# Tuning a nanobody against a Bacillota excisionase

The nanobody in this post covers a largely helical surface of an excisionase from Bacillota, along with the tail at the end of its chain. The patch mixes aromatic and aliphatic side chains with polar and charged ones.

Target sequence: MAKSIEDLSTKFLLTFEESSIYFGIGKNKLRNMANYSNTPPDWVVHNGNKTLIKRVLLEKYLLNAETI

Starting nanobody: DVQLVESGGGLVQPGGSLRLSCAASGFTFSSYIMGWFRQAPGKEREFIGAINRSGSFAYYAISERGRFTISRDNSKNTLYLQMNSLRPEDTAVYYCAAVRNLEGSPSEPEEYDYWGQGTLVTVSS

Computed backbone of the complex, before any changes:
Amino acid sequence: MAKSIEDLSTKFLLTFEESSIYFGIGKNKLRNMANYSNTPPDWVVHNGNKTLIKRVLLEKYLLNAETI
Amino acid sequence: DVQLVESGGGLVQPGGSLRLSCAASGFTFSSYIMGWFRQAPGKEREFIGAINRSGSFAYYAISERGRFTISRDNSKNTLYLQMNSLRPEDTAVYYCAAVRNLEGSPSEPEEYDYWGQGTLVTVSS
């Protein structure tokens, strides 16, 4: 259970739902960004059946993007 | 000759609000990531938040989430910081900063190439 932004800020890896809460971006939009091409972005990690988000790398990606 | 000039600082009572502006010239404003920092007397410069080139995404220091809002108007070459629910500990000189691309953390002052001279915000009863 995600408890707060403060709790999420200490996690190295986030789920799509946690990333949606932390970044204020819809989780379906995040999924579309992660799956846009056959080569996953560097901020995506596949861990067995689950796809996780590297919090710090997504922060940098979002700020460097022209728009989202 | 790049210039960043902050304005809108002043004296405000606790619980009050201020909107800071940062007017940019000498570069293509819409091509830059912008950040806000502050420095209280005797303390190191503290990251407040940063905003991407279009203004579609802003990232905030955890301590500032919910009280401060960063926005930009690329047609006016101006960056904004809306501060609400101000507290005495928000007393500081507030700086805007600019960088074309982040290589590392947005919270590191060394990432930014251009800086304003600052505007003083004093929160006191």

All structures and outcomes here are computed, not measured, with each effect judged from a predicted interface. Residues are numbered sequentially along each chain, not by an antibody scheme.

## Round 1: Asn101Glu and Leu102Pro

In the binder's CDR3, Asn101 grazes target Asn64, while Leu102 rests on target Leu63 and hydrogen-bonds to Asn64 through its backbone. Do Asn101Glu and Leu102Pro weaken or strengthen the predicted grip?

Result: They weaken it.

The variant cannot be placed reliably on the target. Proline may distort the bonding backbone, but either substitution could be responsible.

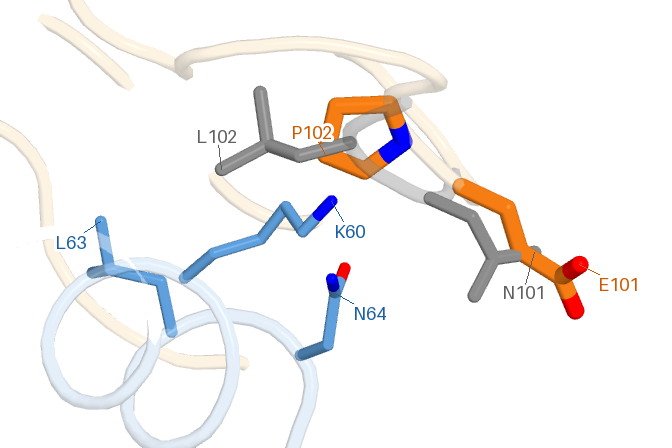
Asn101Glu and Leu102Pro laid onto the earlier pose, with old side chains gray, new ones orange, and target Lys60, Leu63 and Asn64 blue. In every panel, a dashed line is a polar contact in that particular model; the text counts only contacts that most of the models share.

## Round 2: Ser56Arg

Binder Ser56, in CDR2, hydrogen-bonds to target Thr67 and the backbone of Ile68. Does Ser56Arg improve predicted binding?

Result: No, it is a regression.

No dependable binding arrangement emerges. Arginine may be too long to sit beside the target's tail.

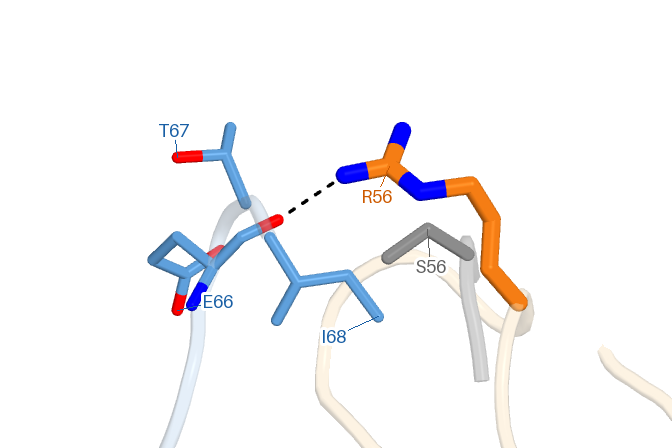
Ser56Arg beside target Glu66, Thr67 and Ile68.

## Round 3: Asn52Tyr and Phe57Gln

Binder Asn52 touches target Leu63, and binder Phe57 nestles among target Phe23, Ile25, Leu62, Leu63 and Ile68. What is the expected impact of Asn52Tyr with Phe57Gln?

Result: Strongly negative, most likely.

The modelled complex becomes uncertain. Polar glutamine probably suits that oily cluster poorly, though the bulky tyrosine could also hurt.

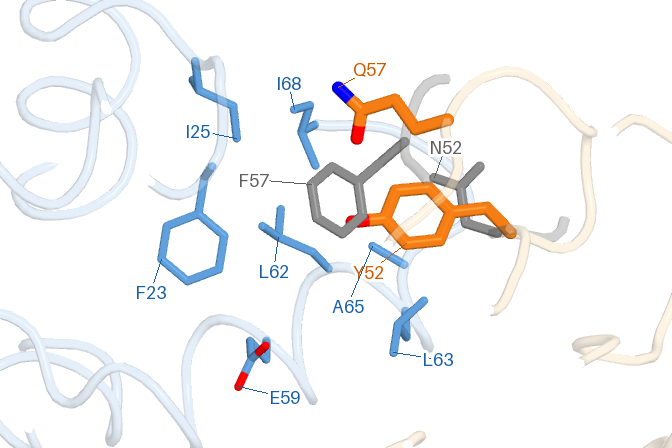
Asn52Tyr and Phe57Gln near target Phe23, Ile25, Leu62, Leu63 and Ile68.

## Round 4: Asn101Pro

Binder Asn101 makes only glancing contact with target Asn64. Does Asn101Pro loosen or tighten the modelled grip?

Result: It tightens it, and this variant becomes the running best.

Proline touches Asn64 just as lightly. Elsewhere, binder Pro106 gains contact with target Glu59, and binder Arg53 loses its hydrogen bond to the target backbone. These shifts offer no clear explanation, but proline may stiffen CDR3 in a useful shape.

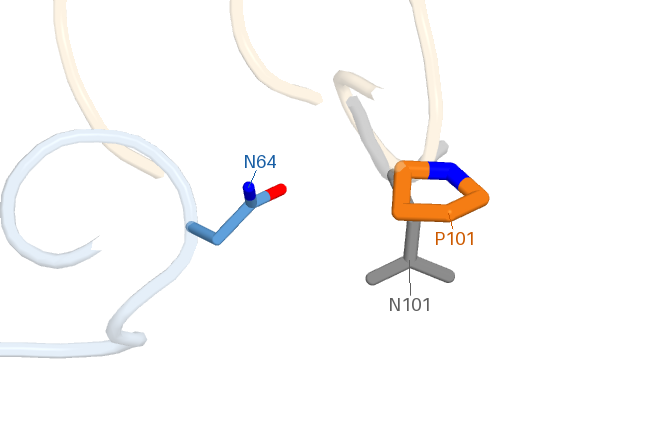
Asn101Pro next to target Asn64.

## Round 5: Pro101Asn and Pro106Tyr

Binder Pro101 brushes target Asn64, and binder Pro106 lies against target Glu59 and Leu63. Is Pro101Asn with Pro106Tyr a predicted improvement?

Result: No, a step back.

The binder's placement is unresolved. Undoing the previous gain probably contributes, leaving tyrosine's own effect unknown.

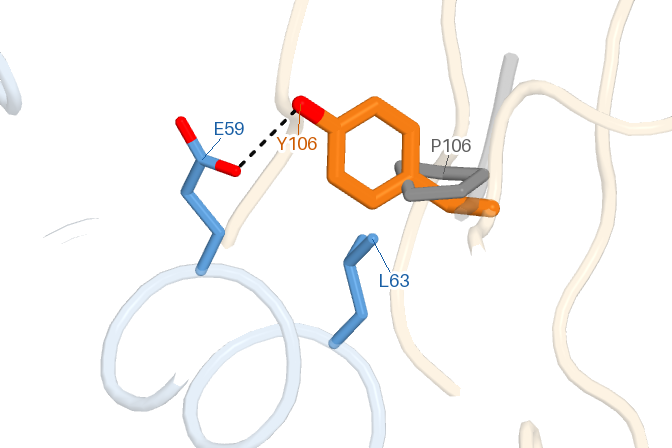
Pro106Tyr with target Glu59 and Leu63.

## Round 6: Ile33Arg

Binder Ile33, in CDR1, leans on target Leu63 and Asn64. How is Ile33Arg expected to affect binding?

Result: Very negatively, most likely.

No trustworthy pose is found. A long, charged side chain is plausibly a poor partner for the target's leucine.

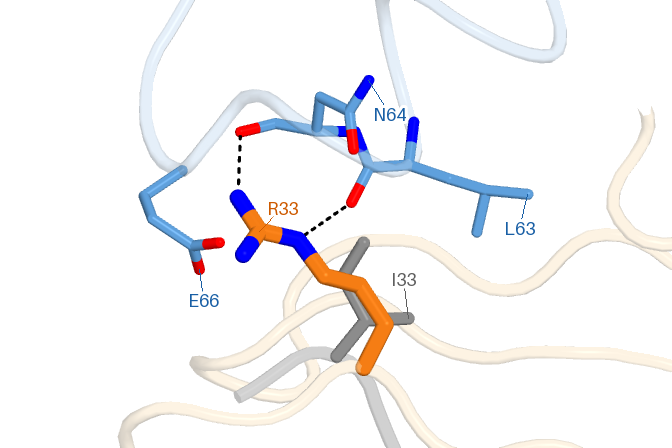
Ile33Arg near target Leu63, Asn64 and Glu66.

## Round 7: Tyr59Glu

Binder Tyr59 contacts target Tyr22, Phe23, Glu59 and Leu63, hydrogen-bonding to Tyr22 and Glu59. Does Tyr59Glu weaken or strengthen the computed hold?

Result: It weakens it greatly.

The prediction yields no reliable contacts. Losing the ring and setting a negative charge near target Glu59 could both be costly.

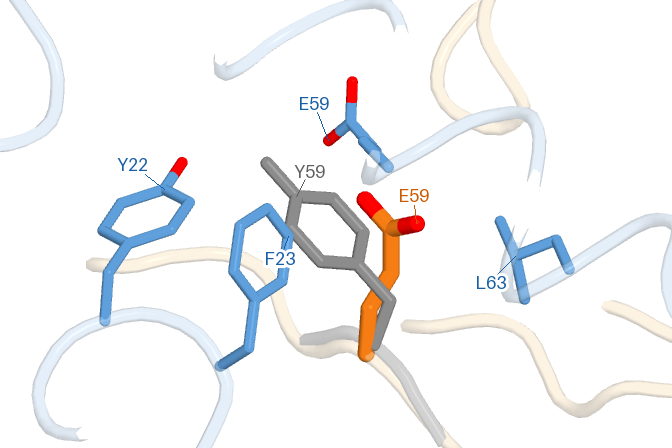
Tyr59Glu laid onto the earlier pose, with target Tyr22, Phe23, Glu59 and Leu63.

## Round 8: Glu103Lys and Pro106Ala

The backbone of binder Glu103 hydrogen-bonds to target Lys60, while binder Pro106 meets target Glu59 and Leu63. Do Glu103Lys and Pro106Ala improve predicted binding?

Result: Yes, and both join Pro101 in the running best.

Lys103 and Ala106 only skim those same partners, so contacts do not explain the gain. Altered charge or loop flexibility might, but neither substitution can be credited alone.

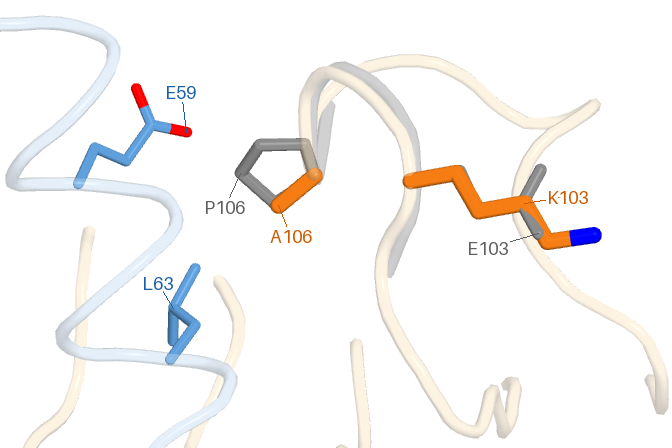
Glu103Lys and Pro106Ala with target Glu59 and Leu63.

## Round 9: Ser56Phe

Binder Ser56 still hydrogen-bonds to target Thr67 and Ile68. What is the predicted impact of Ser56Phe?

Result: Sharply negative, most likely.

Phenylalanine rests on Ile68 without those bonds, and nearby binder Ser54 loses hydrogen bonds to target Glu66 and Thr67. The ring seems to disrupt the polar network along the tail.

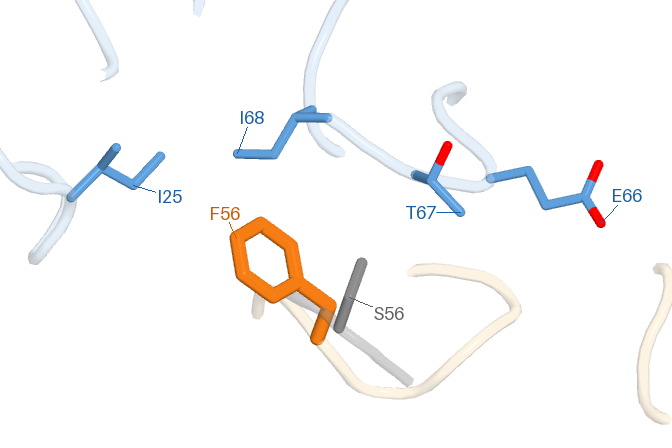
Ser56Phe among target Ile25, Glu66, Thr67 and Ile68.

## Round 10: Phe57Leu

Binder Phe57 occupies the hydrophobic cluster around target Phe23 and Leu62. Does Phe57Leu weaken or strengthen the predicted grip?

Result: It weakens it severely.

The variant has no convincing pose. Being hydrophobic is apparently not enough here, and a broad, flat ring may be needed to span the cluster.

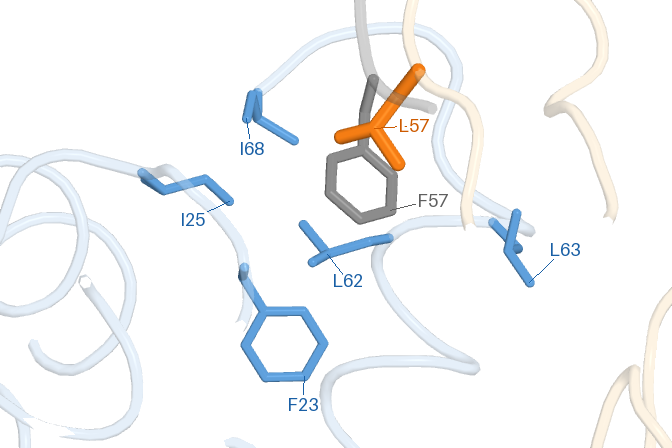
Phe57Leu with target Phe23, Ile25, Leu62, Leu63 and Ile68.

## Round 11: Ser56Leu

Binder Ser56 offers a small polar group to target Thr67 and the Ile68 backbone. Does Ser56Leu improve modelled binding?

Result: No, it is a large regression.

How this variant would dock is unclear. Leucine's side chain adds bulk and cannot hydrogen-bond, which probably explains the loss.

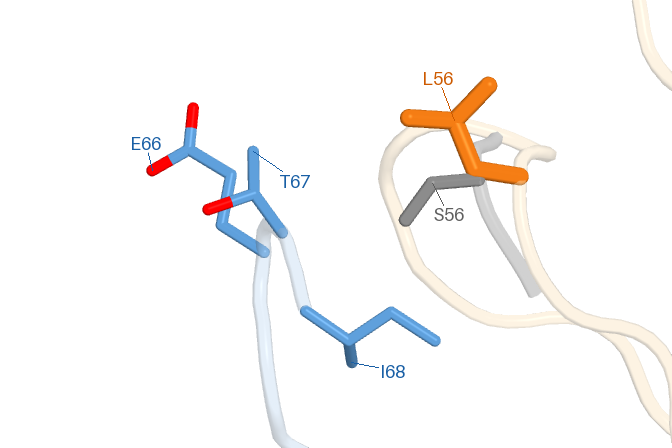
Ser56Leu beside target Glu66, Thr67 and Ile68.

## Round 12: Arg53Ser

Binder Arg53 forms a salt bridge with target Glu66. What effect is Arg53Ser expected to have on binding?

Result: Negligible, most likely, and the running best keeps arginine.

Serine lightly touches target Leu63, Ala65 and Glu66, while binder Ser54 and Ser56 lose their hydrogen bonds to target Thr67. The salt bridge appears dispensable, as such pairs often are when water competes for them.

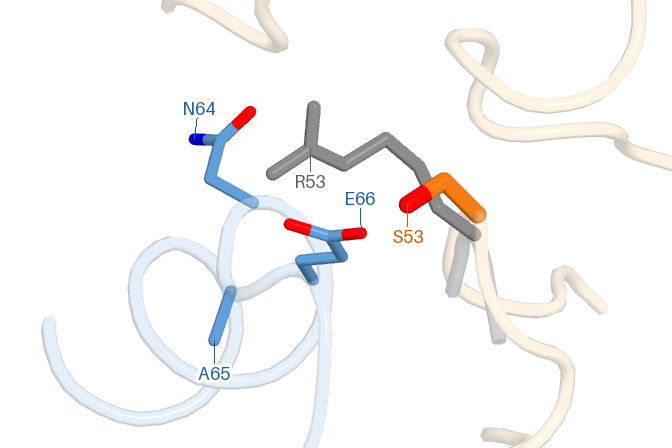
Arg53Ser near target Asn64, Ala65 and Glu66.

## Round 13: Ser56Asn

Binder Ser56 sits against target Thr67, bonding to it and to the Ile68 backbone. Does Ser56Asn loosen or tighten the computed grip?

Result: It tightens it, and Asn56 enters the running best.

Asparagine preserves the hydrogen bonds and adds packing against Ile68. Its modest extra reach likely improves the fit while keeping the position polar.

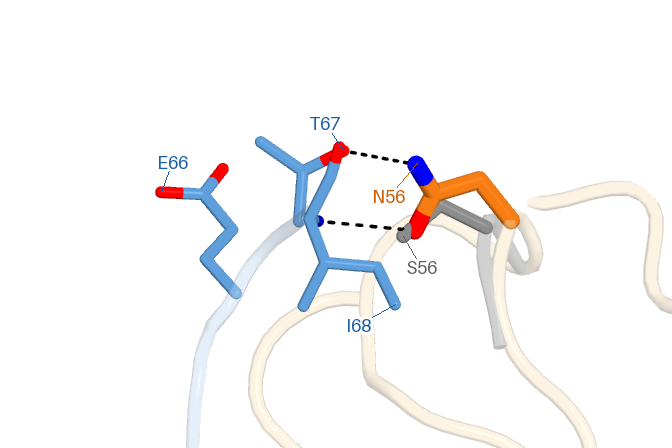
Ser56Asn beside target Glu66, Thr67 and Ile68.

## Round 14: Tyr59Val and Lys103Tyr

Binder Tyr59 hydrogen-bonds to target Tyr22 and also contacts Phe23, Glu59 and Leu63. The backbone of binder Lys103 bonds to target Lys60. Do Tyr59Val and Lys103Tyr improve predicted binding?

Result: No, they set it far back.

Tyr103 keeps the backbone bond, but Val59 no longer reaches target Tyr22 or Phe23, and binder Ala106 loses a backbone bond to target Glu59. The missing aromatic contacts are a plausible cause, though the substitutions are not tested separately.

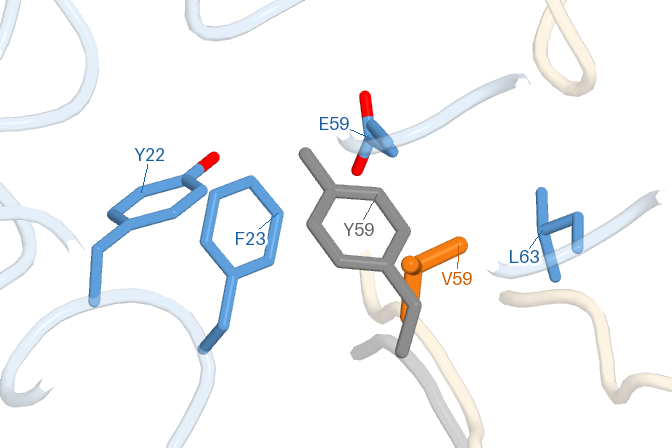
Tyr59Val with target Tyr22, Phe23, Glu59 and Leu63.

## Round 15: Phe57Tyr

The ring of binder Phe57 touches target Phe23, Ile25, Leu62, Leu63 and Ile68. What is the modelled impact of Phe57Tyr?

Result: Probably negligible, so Phe57 stays.

Tyrosine retains the packing with Ile25, Leu62 and Ile68 and hydrogen-bonds to the Phe23 backbone. That bond may offset the packing it gives up.

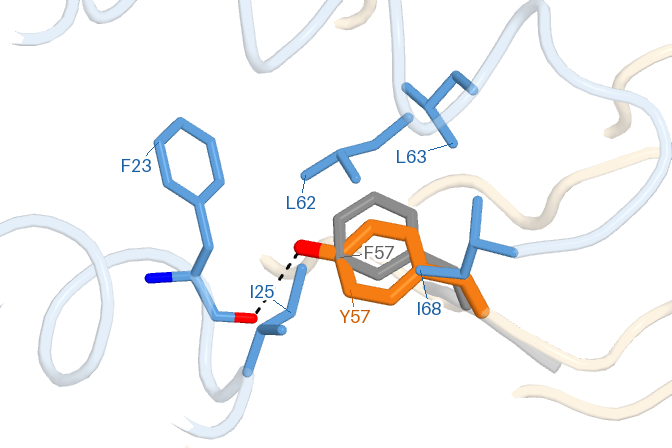
Phe57Tyr with target Phe23, Ile25, Leu62, Leu63 and Ile68.

## Round 16: Arg53Tyr

In the running best, binder Arg53 simply lies against target Glu66. Does Arg53Tyr weaken or strengthen the predicted hold?

Result: It weakens it considerably.

Tyrosine touches target Asn64, Ala65 and Glu66, so lost contact does not explain the drop. Since serine is tolerated, a rigid, bulky ring may be the problem.

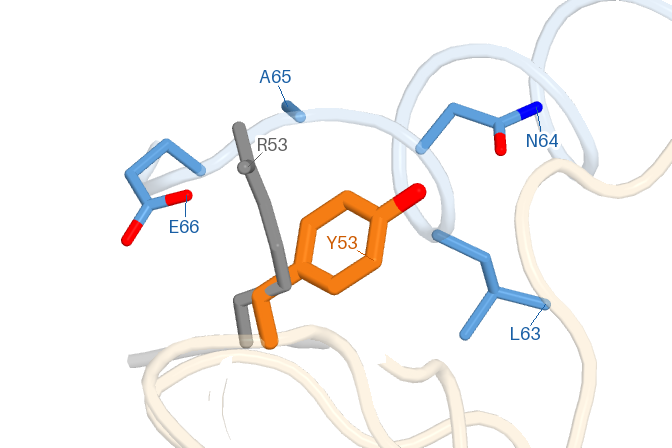
Arg53Tyr near target Leu63, Asn64, Ala65 and Glu66.

## Round 17: Ser54His and Tyr59Lys

Binder Ser54 hydrogen-bonds to target Thr67 and the Glu66 backbone, while binder Tyr59 spans target Tyr22, Phe23, Glu59 and Leu63. Is Ser54His with Tyr59Lys a predicted improvement?

Result: No, a major regression.

Lys59 gains a salt bridge to target Glu59 but loses Tyr22 and Phe23. His54 still bonds to the Glu66 backbone, yet both it and binder Asn56 let go of Thr67. Either set of losses could outweigh the new charge pair.

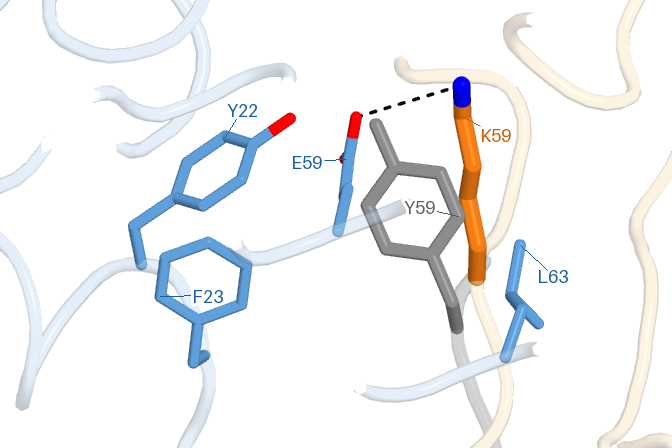
Tyr59Lys with target Tyr22, Phe23, Glu59 and Leu63.

## The overall best: Ser56Asn, Asn101Pro, Glu103Lys and Pro106Ala

With these substitutions, the nanobody is predicted to bind far better than the starting design, although confidence in its modelled interface is moderate.

Final nanobody: DVQLVESGGGLVQPGGSLRLSCAASGFTFSSYIMGWFRQAPGKEREFIGAINRSGNFAYYAISERGRFTISRDNSKNTLYLQMNSLRPEDTAVYYCAAVRPLKGSASEPEEYDYWGQGTLVTVSS

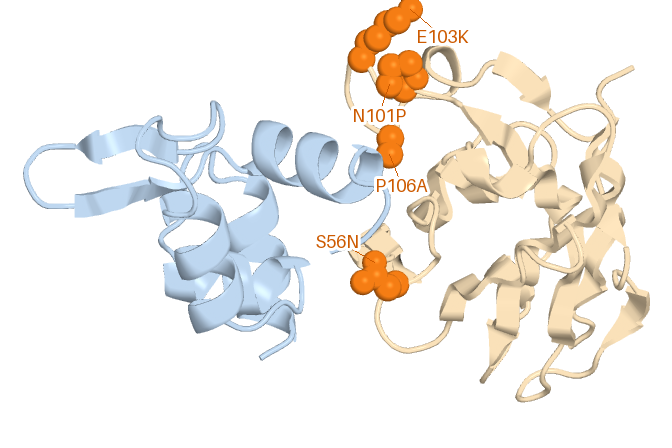
The whole final complex, with the target pale blue, the binder pale orange and side chains that differ from the start as orange spheres.

## What this target wants from a binder

The predictions favor an aromatic core in CDR2. Binder position 57 suits phenylalanine or tyrosine against the target's hydrophobic cluster, while binder Tyr59 reaches target Tyr22 and Phe23. Binder Ile33, Ala50 and Leu102 add nonpolar contact around target Leu63.

Along the target's tail, they favor compact hydrogen-bonding side chains, namely binder Ser54 and Asn56. Binder position 53 accepts arginine or serine. In CDR3, they favor Pro101 and the pairing of Lys103 with Ala106, in a loop that meets target Glu59, Lys60 and Asn64 largely through its backbone.

The same predictions argue against bulky or greasy side chains at binder position 56, tyrosine at 53, arginine at 33, and giving up the ring at 57 or 59.